Side-chain swaps in a nanobody against a negative regulator of sigma-B

Target, the negative regulator of sigma-B (phosphoserine phosphatase) from Bacillaceae: MTLSNQSDKKIDIYGYQVPKKSQVICGDRYFWIDTKDYFLCVLSDGLGSGEAAYMASSAVIREIEQSHDEDVQTLMEKCNKALKSTRGAAVAIIKVYYKSREFVYSCVGNLNFYLFYPSDKLIYPLPVMGYLSGKPQRFNTQRYSYVPNSKFLFHSDGVEPRSIKSLLRTSMSLDELVVRVRQNEHLRTDDFTFIAGFLS

Starting nanobody and first parent, numbered sequentially: QVQLQESGGGLVQAGGSLRLSCAGSGRTDDIETAAWFRQAPGKEREFVSSIDFRLGDTVYRDSVKGRFTIARDNAANAVYLQMNSLKPEDTAVYYCAARGIGGSYKYWGQGTQVTVSS

The predicted pose of the binder on its target:
Amino acid sequence: MTLSNQSDKKIDIYGYQVPKKSQVICGDRYFWIDTKDYFLCVLSDGLGSGEAAYMASSAVIREIEQSHDEDVQTLMEKCNKALKSTRGAAVAIIKVYYKSREFVYSCVGNLNFYLFYPSDKLIYPLPVMGYLSGKPQRFNTQRYSYVPNSKFLFHSDGVEPRSIKSLLRTSMSLDELVVRVRQNEHLRTDDFTFIAGFLS
Amino acid sequence: QVQLQESGGGLVQAGGSLRLSCAGSGRTDDIETAAWFRQAPGKEREFVSSIDFRLGDTVYRDSVKGRFTIARDNAANAVYLQMNSLKPEDTAVYYCAARGIGGSYKYWGQGTQVTVSS
Repeated sequence: MTLSNQSDKKIDIYGYQVPKKSQVICGDRYFWIDTKDYFLCVLSDGLGSGEAAYMASSAVIREIEQSHDEDVQTLMEKCNKALKSTRGAAVAIIKVYYKSREFVYSCVGNLNFYLFYPSDKLIYPLPVMGYLSGKPQRFNTQRYSYVPNSKFLFHSDGVEPRSIKSLLRTSMSLDELVVRVRQNEHLRTDDFTFIAGFLS
Repeated sequence: QVQLQESGGGLVQAGGSLRLSCAGSGRTDDIETAAWFRQAPGKEREFVSSIDFRLGDTVYRDSVKGRFTIARDNAANAVYLQMNSLKPEDTAVYYCAARGIGGSYKYWGQGTQVTVSS
């Protein structure tokens, strides 16, 4: 971190993306911000391919850039509005509140978030089917606690890990987890995007 | 490695204008978005405006919309913030920042002071 002497590390994070093999531009986009009070990450998969998909997912990122202090439900509603006049996008948002050790998650579309507790419990908040495009939408915004040393994987449908629980259980460092997820990148049939994190 | 350098700050009367510049150097080929942030004393750093290098799309914080304009000069490898109708509440250190295809803003300038007198 280069922004301040506020280096009290509460999350260790890594993001990775490579476009679908037939493409040079990725329709998946991700963005995060880490403040003293919270960490927020958005992952979006624009409908279609190429520039149309990039335009849709980019509209989501731009909304999050200006509104990240809002709660997750409000952010999902704002992203939906921002996607009006685009092809639409899958959108997933996680917001981690450091003081209370809670996270809030909401997802519409084929994006996945998994969090693994050191107690050998896996949390998989379910997505709502469909996509955001500015039309009325129901959300399933869920709140969970986490504990120190919880690990997470947040990914698009181009990342197809076979054994998520085992992967998170047995990866002892963020670097190890990242290497193991990336091992299957060459098998991808879609944009390959993931964010991995270790929570303190 | 990308380096960003801001210039153009200063003291101006309310209602006046300033133009900030952000010059980029180093390996800038992976930069996808540039932005301006600002930080007033005792407050958190806040987003002001951004420009997407591929689409040319711009975003503005509501409180500056219609008064500030962000623009890119690709040939000069520079980004500008034209600030019109300045108010005392715009007083802050303004930072240029840049990010790639994902994640957070990775590269930051040193900041330039803007002071708007009432």

All structures and binding outcomes here are computed, and none has been checked by experiment.

1. The first mutant is D52→E + G103→T. Binder D52, in CDR2, grazes target R29, Y54 and S58, while G103, in CDR3, hydrogen-bonds backbone to backbone with target Y30. The pair comes out far behind in the prediction, with no reliable placement on the target. A branched threonine may disturb the backbone pairing, but the swaps are not separated here.

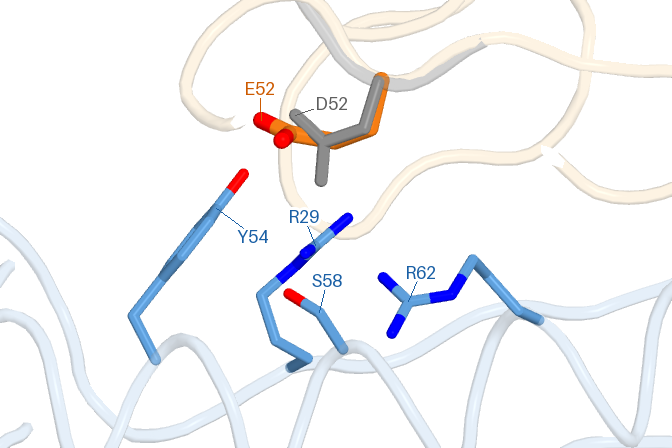
D52→E is overlaid on the parent's pose near target R29, Y54, S58 and R62, with the old side chain gray, the new one orange and target residues blue. Throughout, dashed lines are the polar contacts of just the one model drawn; the description keeps to bonds found in a majority of the models.

2. S104→F replaces a CDR3 serine that rests against target W32. Predicted affinity falls sharply, and no dependable pose emerges. There is probably too little room for a phenyl ring beside the neighboring backbone pairing.

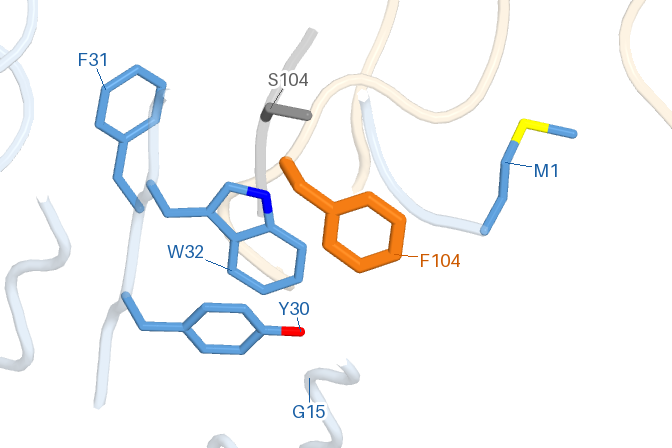
S104→F is shown with target Y30, F31 and W32.

3. R54→K + L55→F alters adjacent CDR2 residues. Binder R54 lies against target I25 and Y54, and L55 against target E51, Y54 and M55. The mutant badly underperforms in silico, and its binding mode is uncertain. Lysine keeps the charge, so the bulkier phenylalanine is the more plausible cause.

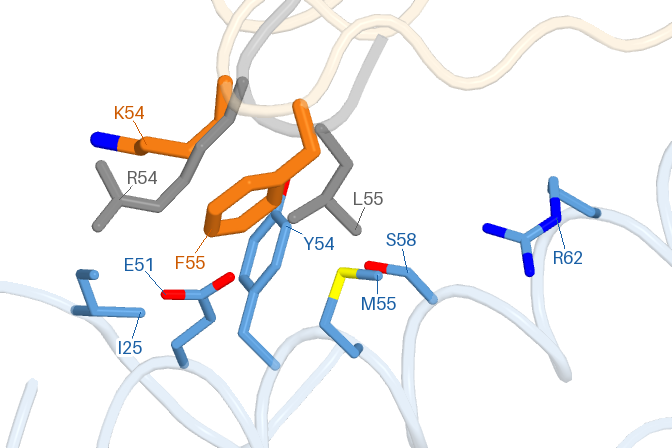
R54→K + L55→F is shown with target I25, E51, Y54 and M55.

4. R54→K + Y105→W pairs the same lysine with a CDR3 swap. Binder R54 contacts target I25 and Y54; Y105 lies on target F31 and E65 and hydrogen-bonds to the latter. Predicted affinity is essentially unchanged, and the parent stays. Both new residues keep the packing. The E65 bond goes, but binder G103 and S104 gain hydrogen bonds to the backbone of target W32, perhaps compensating. Tolerance of lysine here adds to the suspicion on L55→F.

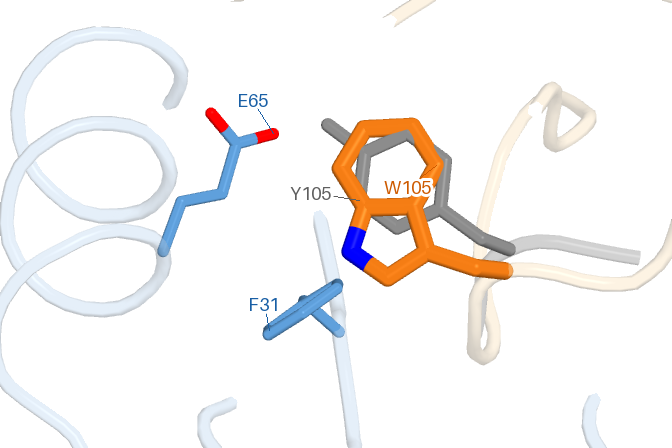
Y105→W is shown with target F31 and E65.

5. D52→Q + V59→D removes one CDR2 charge and adds another. Binder D52 lightly touches target R29, Y54 and S58, and V59 sits against target R62 and Q66. The pair is computed to be highly unfavorable and yields no trustworthy pose. Losing an acid near R29 could be costly, as could putting one on a packing surface.

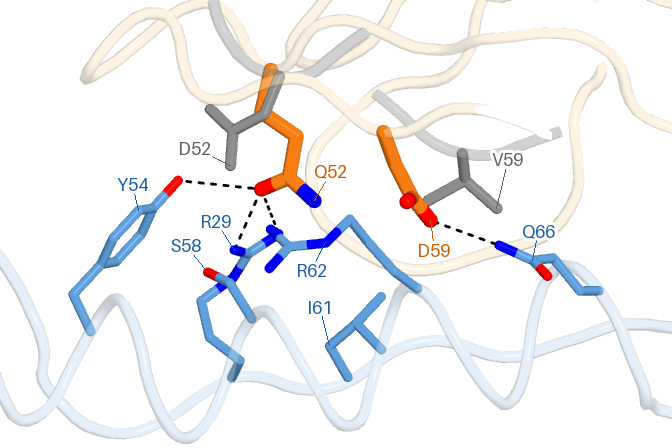
D52→Q + V59→D is shown with target R29, Y54, S58, R62 and Q66.

6. S104→V + K106→Y changes the CDR3 serine on target W32 and a lysine with no persistent target contact. It is predicted to destabilize the complex severely, leaving the placement unresolved. Valine may crowd position 104, although the tyrosine could also contribute.

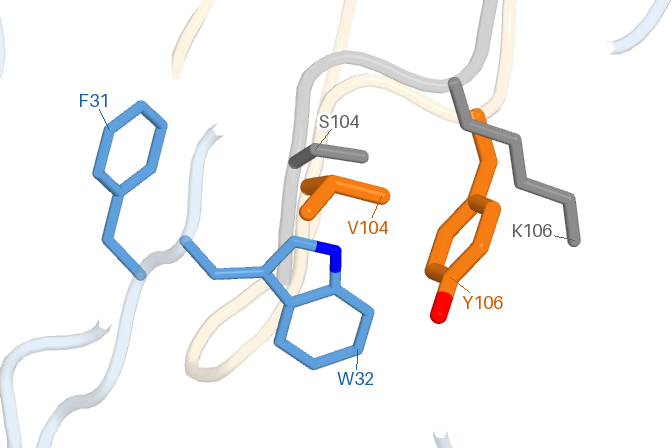
S104→V + K106→Y is shown with target F31 and W32.

7. G102→F + G103→N replaces consecutive CDR3 glycines, the first brushing target Y30 and the second paired with its backbone. The mutant comes out far behind in the prediction, without a credible pose. The loop probably needs glycine's small size or flexibility to lie along this target strand.

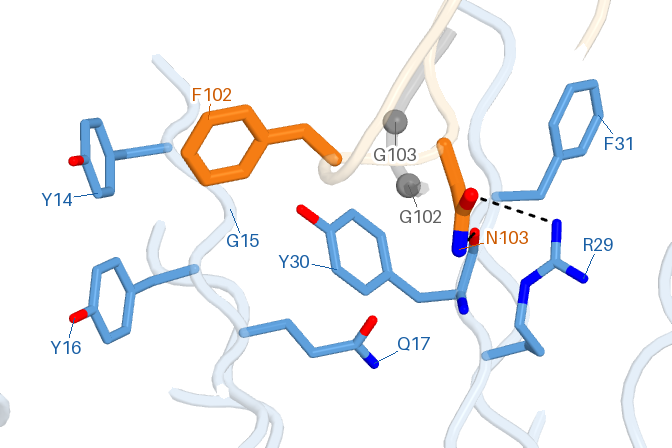
G102→F + G103→N is shown with target Q17, R29, Y30 and F31.

8. Y105→L removes the binder ring that covers target F31 and hydrogen-bonds to target E65. Predicted affinity falls steeply, and the nanobody has no well-defined position. Since tryptophan is tolerated in mutant 4 without that bond, a broad aromatic face seems to matter more than the hydroxyl.

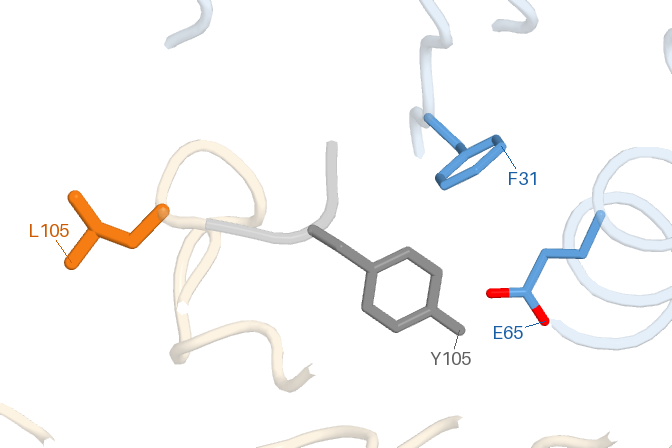
Y105→L is overlaid on the parent's pose beside target F31 and E65.

9. R99→S shortens a CDR3 arginine that lies on target F31 and forms a salt bridge with target E65, close to the like charge of target R29. The swap is computed to be strongly unfavorable, with no convincing pose. The bridge and packing apparently outweigh any repulsion.

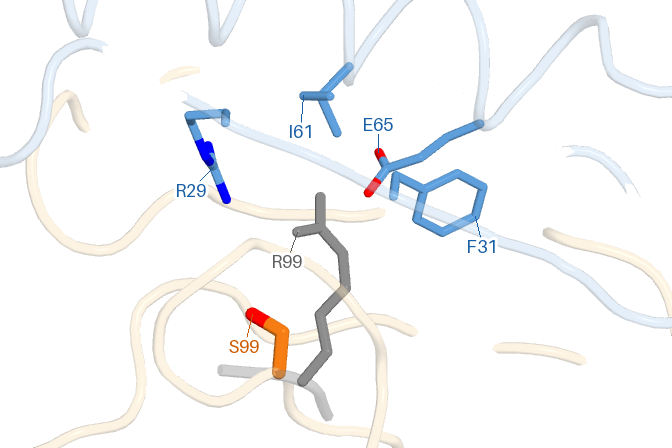
R99→S is shown with target R29, F31, I61 and E65.

10. T58→P + K106→V changes a CDR2 and a CDR3 residue, neither in lasting contact with the target. This mutant outperforms the parent in silico and replaces it. The new residues make no stable contact either, but binder R54 gains a salt bridge to target E51, and G103 a backbone hydrogen bond to target W32. An indirect effect on loop shape is possible, though the contacts do not show which swap is responsible.

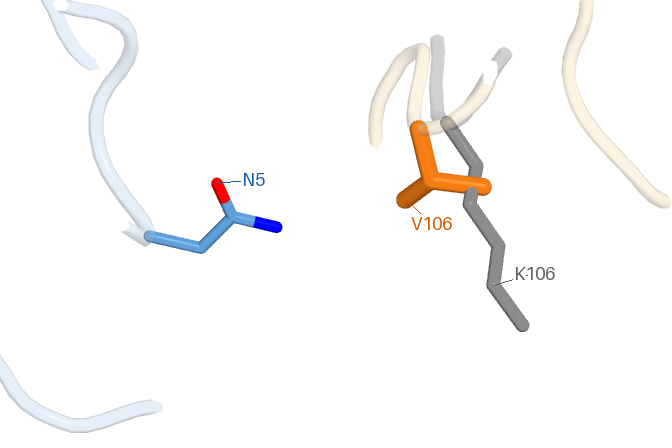
K106→V is shown with target N5.

11. G102→M adds a side chain where the binder only skims target Y30. Predicted affinity falls, and the parent is kept. Methionine lies against target Q17, R29 and Y30, and binder E44 and S104 gain hydrogen bonds to the target backbone. However, binder D52 loses the salt bridge it makes to target R29 in this parent, and binder R54 and L55 lose packing on target I25 and M55, respectively. Added bulk in CDR3 seems to shift CDR2 out of place.

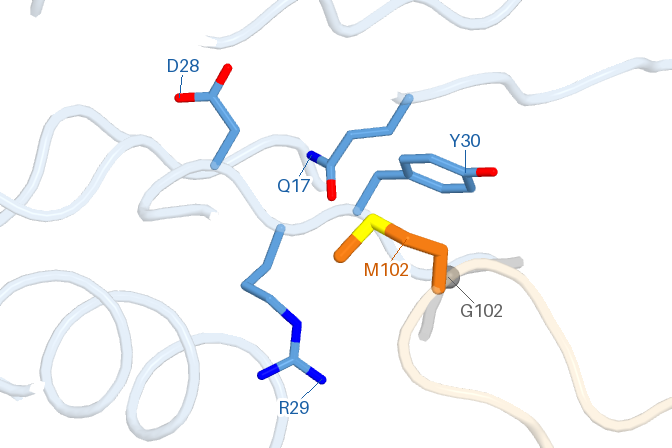
G102→M is shown with target Q17, D28, R29 and Y30.

12. L55→D puts an acid in place of the CDR2 leucine lying on target Y54 and M55. The mutant comes out behind in the prediction. Aspartate still touches M55 and forms a salt bridge with target R62, while binder S104 gains a bond to the backbone of target W32. The packing on Y54 is lost, and that nonpolar contact is probably worth more than these gains.

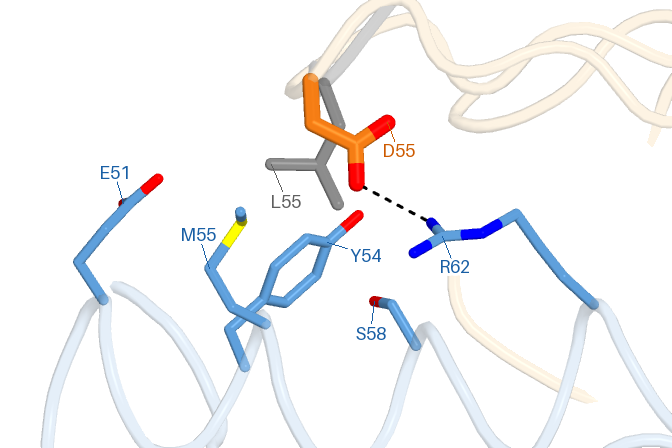
L55→D is shown with target Y54, M55 and R62.

13. G102→W + S104→W enlarges the binder glycine beside target Y30 and the serine that now both touches and hydrogen-bonds to target W32. The pair is predicted to destabilize the complex greatly, and no reliable pose is found. Crowding is likely, as each position has already fared poorly with a single larger residue.

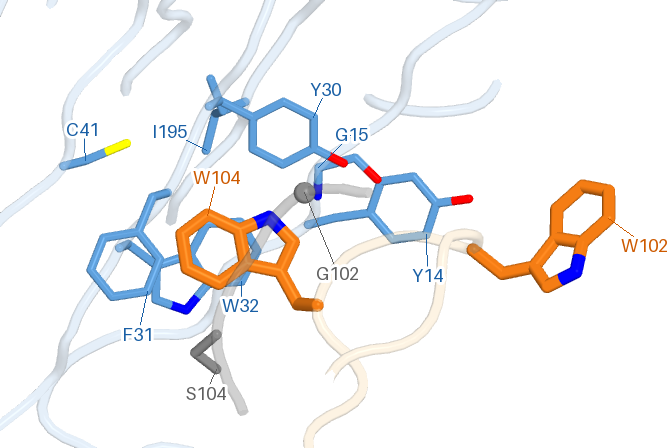
G102→W + S104→W is overlaid on the parent's pose near target Y30, F31 and W32.

14. D57→A removes a CDR2 acid that forms a salt bridge with target R62. Predicted affinity rises, and the mutant becomes the parent. Alanine simply rests against R62. The bridge may not have repaid the cost of stripping water from the aspartate, though the contacts alone do not explain the gain.

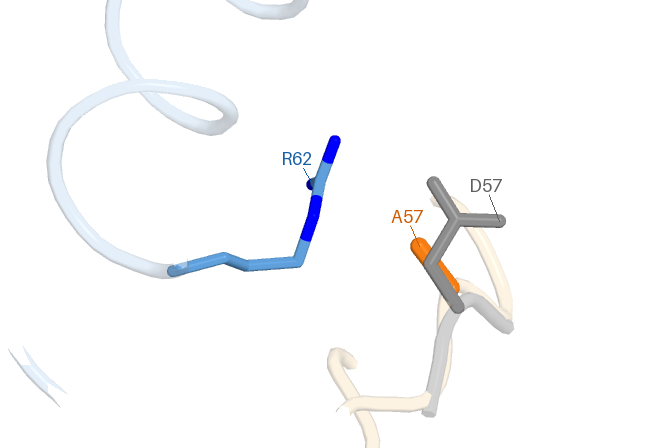
D57→A is shown with target R62.

15. E32→Y + G103→F changes CDR1 and CDR3. Binder E32 has a salt bridge to target R29 and a hydrogen bond to target Y54, while G103 pairs with the backbone of target Y30 and W32. The mutant underperforms by a wide margin in silico and cannot be placed with confidence. Either the lost charge or a ring obstructing the backbone pairing could account for this.

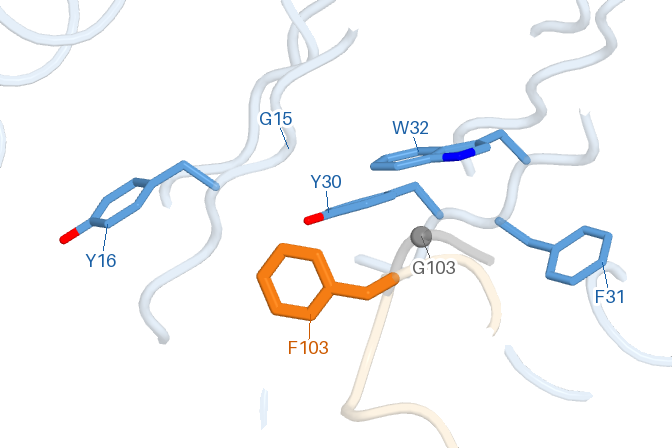
G103→F is shown with target Y30, F31 and W32.

16. D52→E + S104→G lengthens one binder side chain and removes another. In this parent, D52 bridges to target R29 and hydrogen-bonds to target Y54; S104 touches and hydrogen-bonds to target W32. The pair is predicted to stabilize the complex and is carried forward. E52 keeps the aspartate's bonds, packs against Y54, and adds a salt bridge to target R62 and a hydrogen bond to target S58. G104 only grazes W32, and binder framework D62 gains a hydrogen bond to target Q66. Glutamate's reach is a plausible benefit, but glycine may also ease the loop's fit. The result points to G103→T as the problem in mutant 1, although the parents differ.

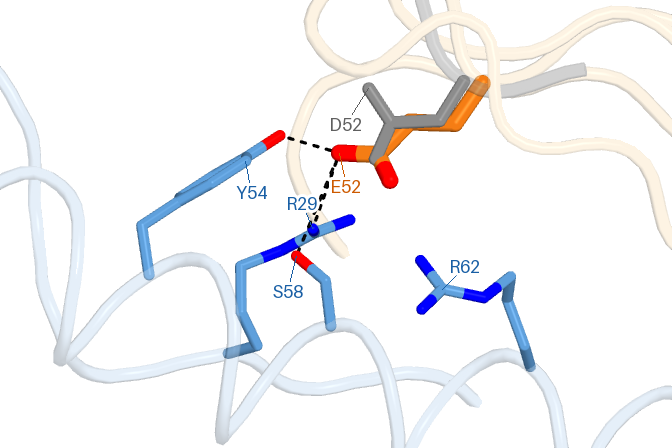
D52→E is shown with target R29, Y54, S58 and R62.

17. R54→W + V59→D changes the binder arginine that lies on target I25 and Y54 and bridges to target E51, along with the valine against target R62 and Q66. The mutant comes out far behind in the prediction. W54 contacts the same residues without the salt bridge, and D59 touches R62 and hydrogen-bonds to Q66. Binder F47 and Y60 gain contacts with Q66, and L55 with E51, but binder S50 loses its bond to target E65, and E44 and A57 lose packing on target K36 and R62, respectively. The interface appears to shift, and neither swap can be blamed alone.

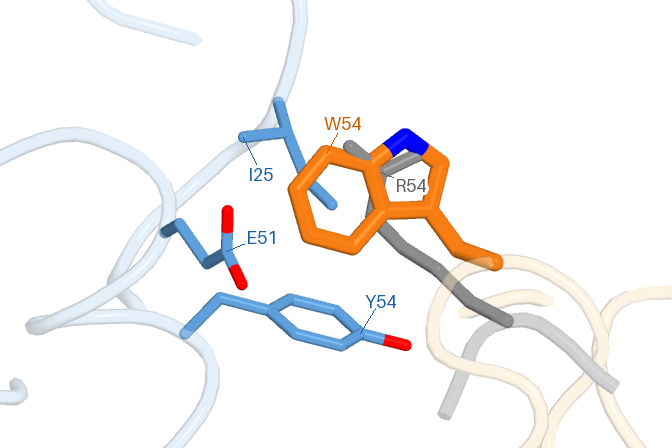
R54→W is shown with target I25, E51 and Y54.

The best design is mutant 16, which carries D52→E + D57→A + T58→P + S104→G + K106→V. It has a confidently modelled interface and far outperforms the starting nanobody in silico.

Final sequence: QVQLQESGGGLVQAGGSLRLSCAGSGRTDDIETAAWFRQAPGKEREFVSSIEFRLGAPVYRDSVKGRFTIARDNAANAVYLQMNSLKPEDTAVYYCAARGIGGGYVYWGQGTQVTVSS

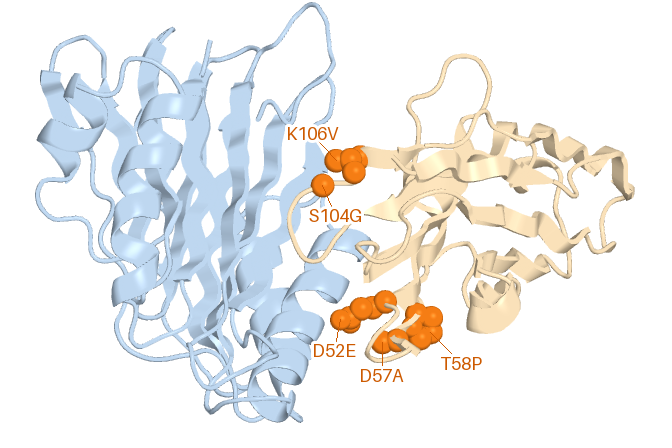
The final complex is shown with the target pale blue, the binder pale orange and side chains that differ from the start as orange spheres.

Along the target's R29–W32 strand, the predictions favor a slim CDR3, with glycine at binder 102 and 103 and glycine or serine at 104. This lets the backbone of binder I101 and G103 bond to target R29 and Y30. Target F31 and E65 are best met by arginine at binder 99 and a large aromatic at 105, with framework F47 and CDR2 S50 also engaging E65.

On the target's helical face, the predictions favor an acid at binder 52, where glutamate spans target R29 and R62, and a long basic residue at 54 near target I25, E51 and Y54. Modest nonpolar side chains suit the rest: leucine at binder 55, alanine at 57 and valine at 59. Framework E44 and D62 add polar contacts to target K36 and Q66. Binder P58 and V106 are favored as a pair, without direct contacts.

The predictions argue against bulk at binder 102–104, serine at 99, leucine at 105 and acids at 55 or 57, even when those acids bridge to target R62. Phenylalanine at 55 and aspartate at 59 are also suspect, though they appear only alongside other swaps.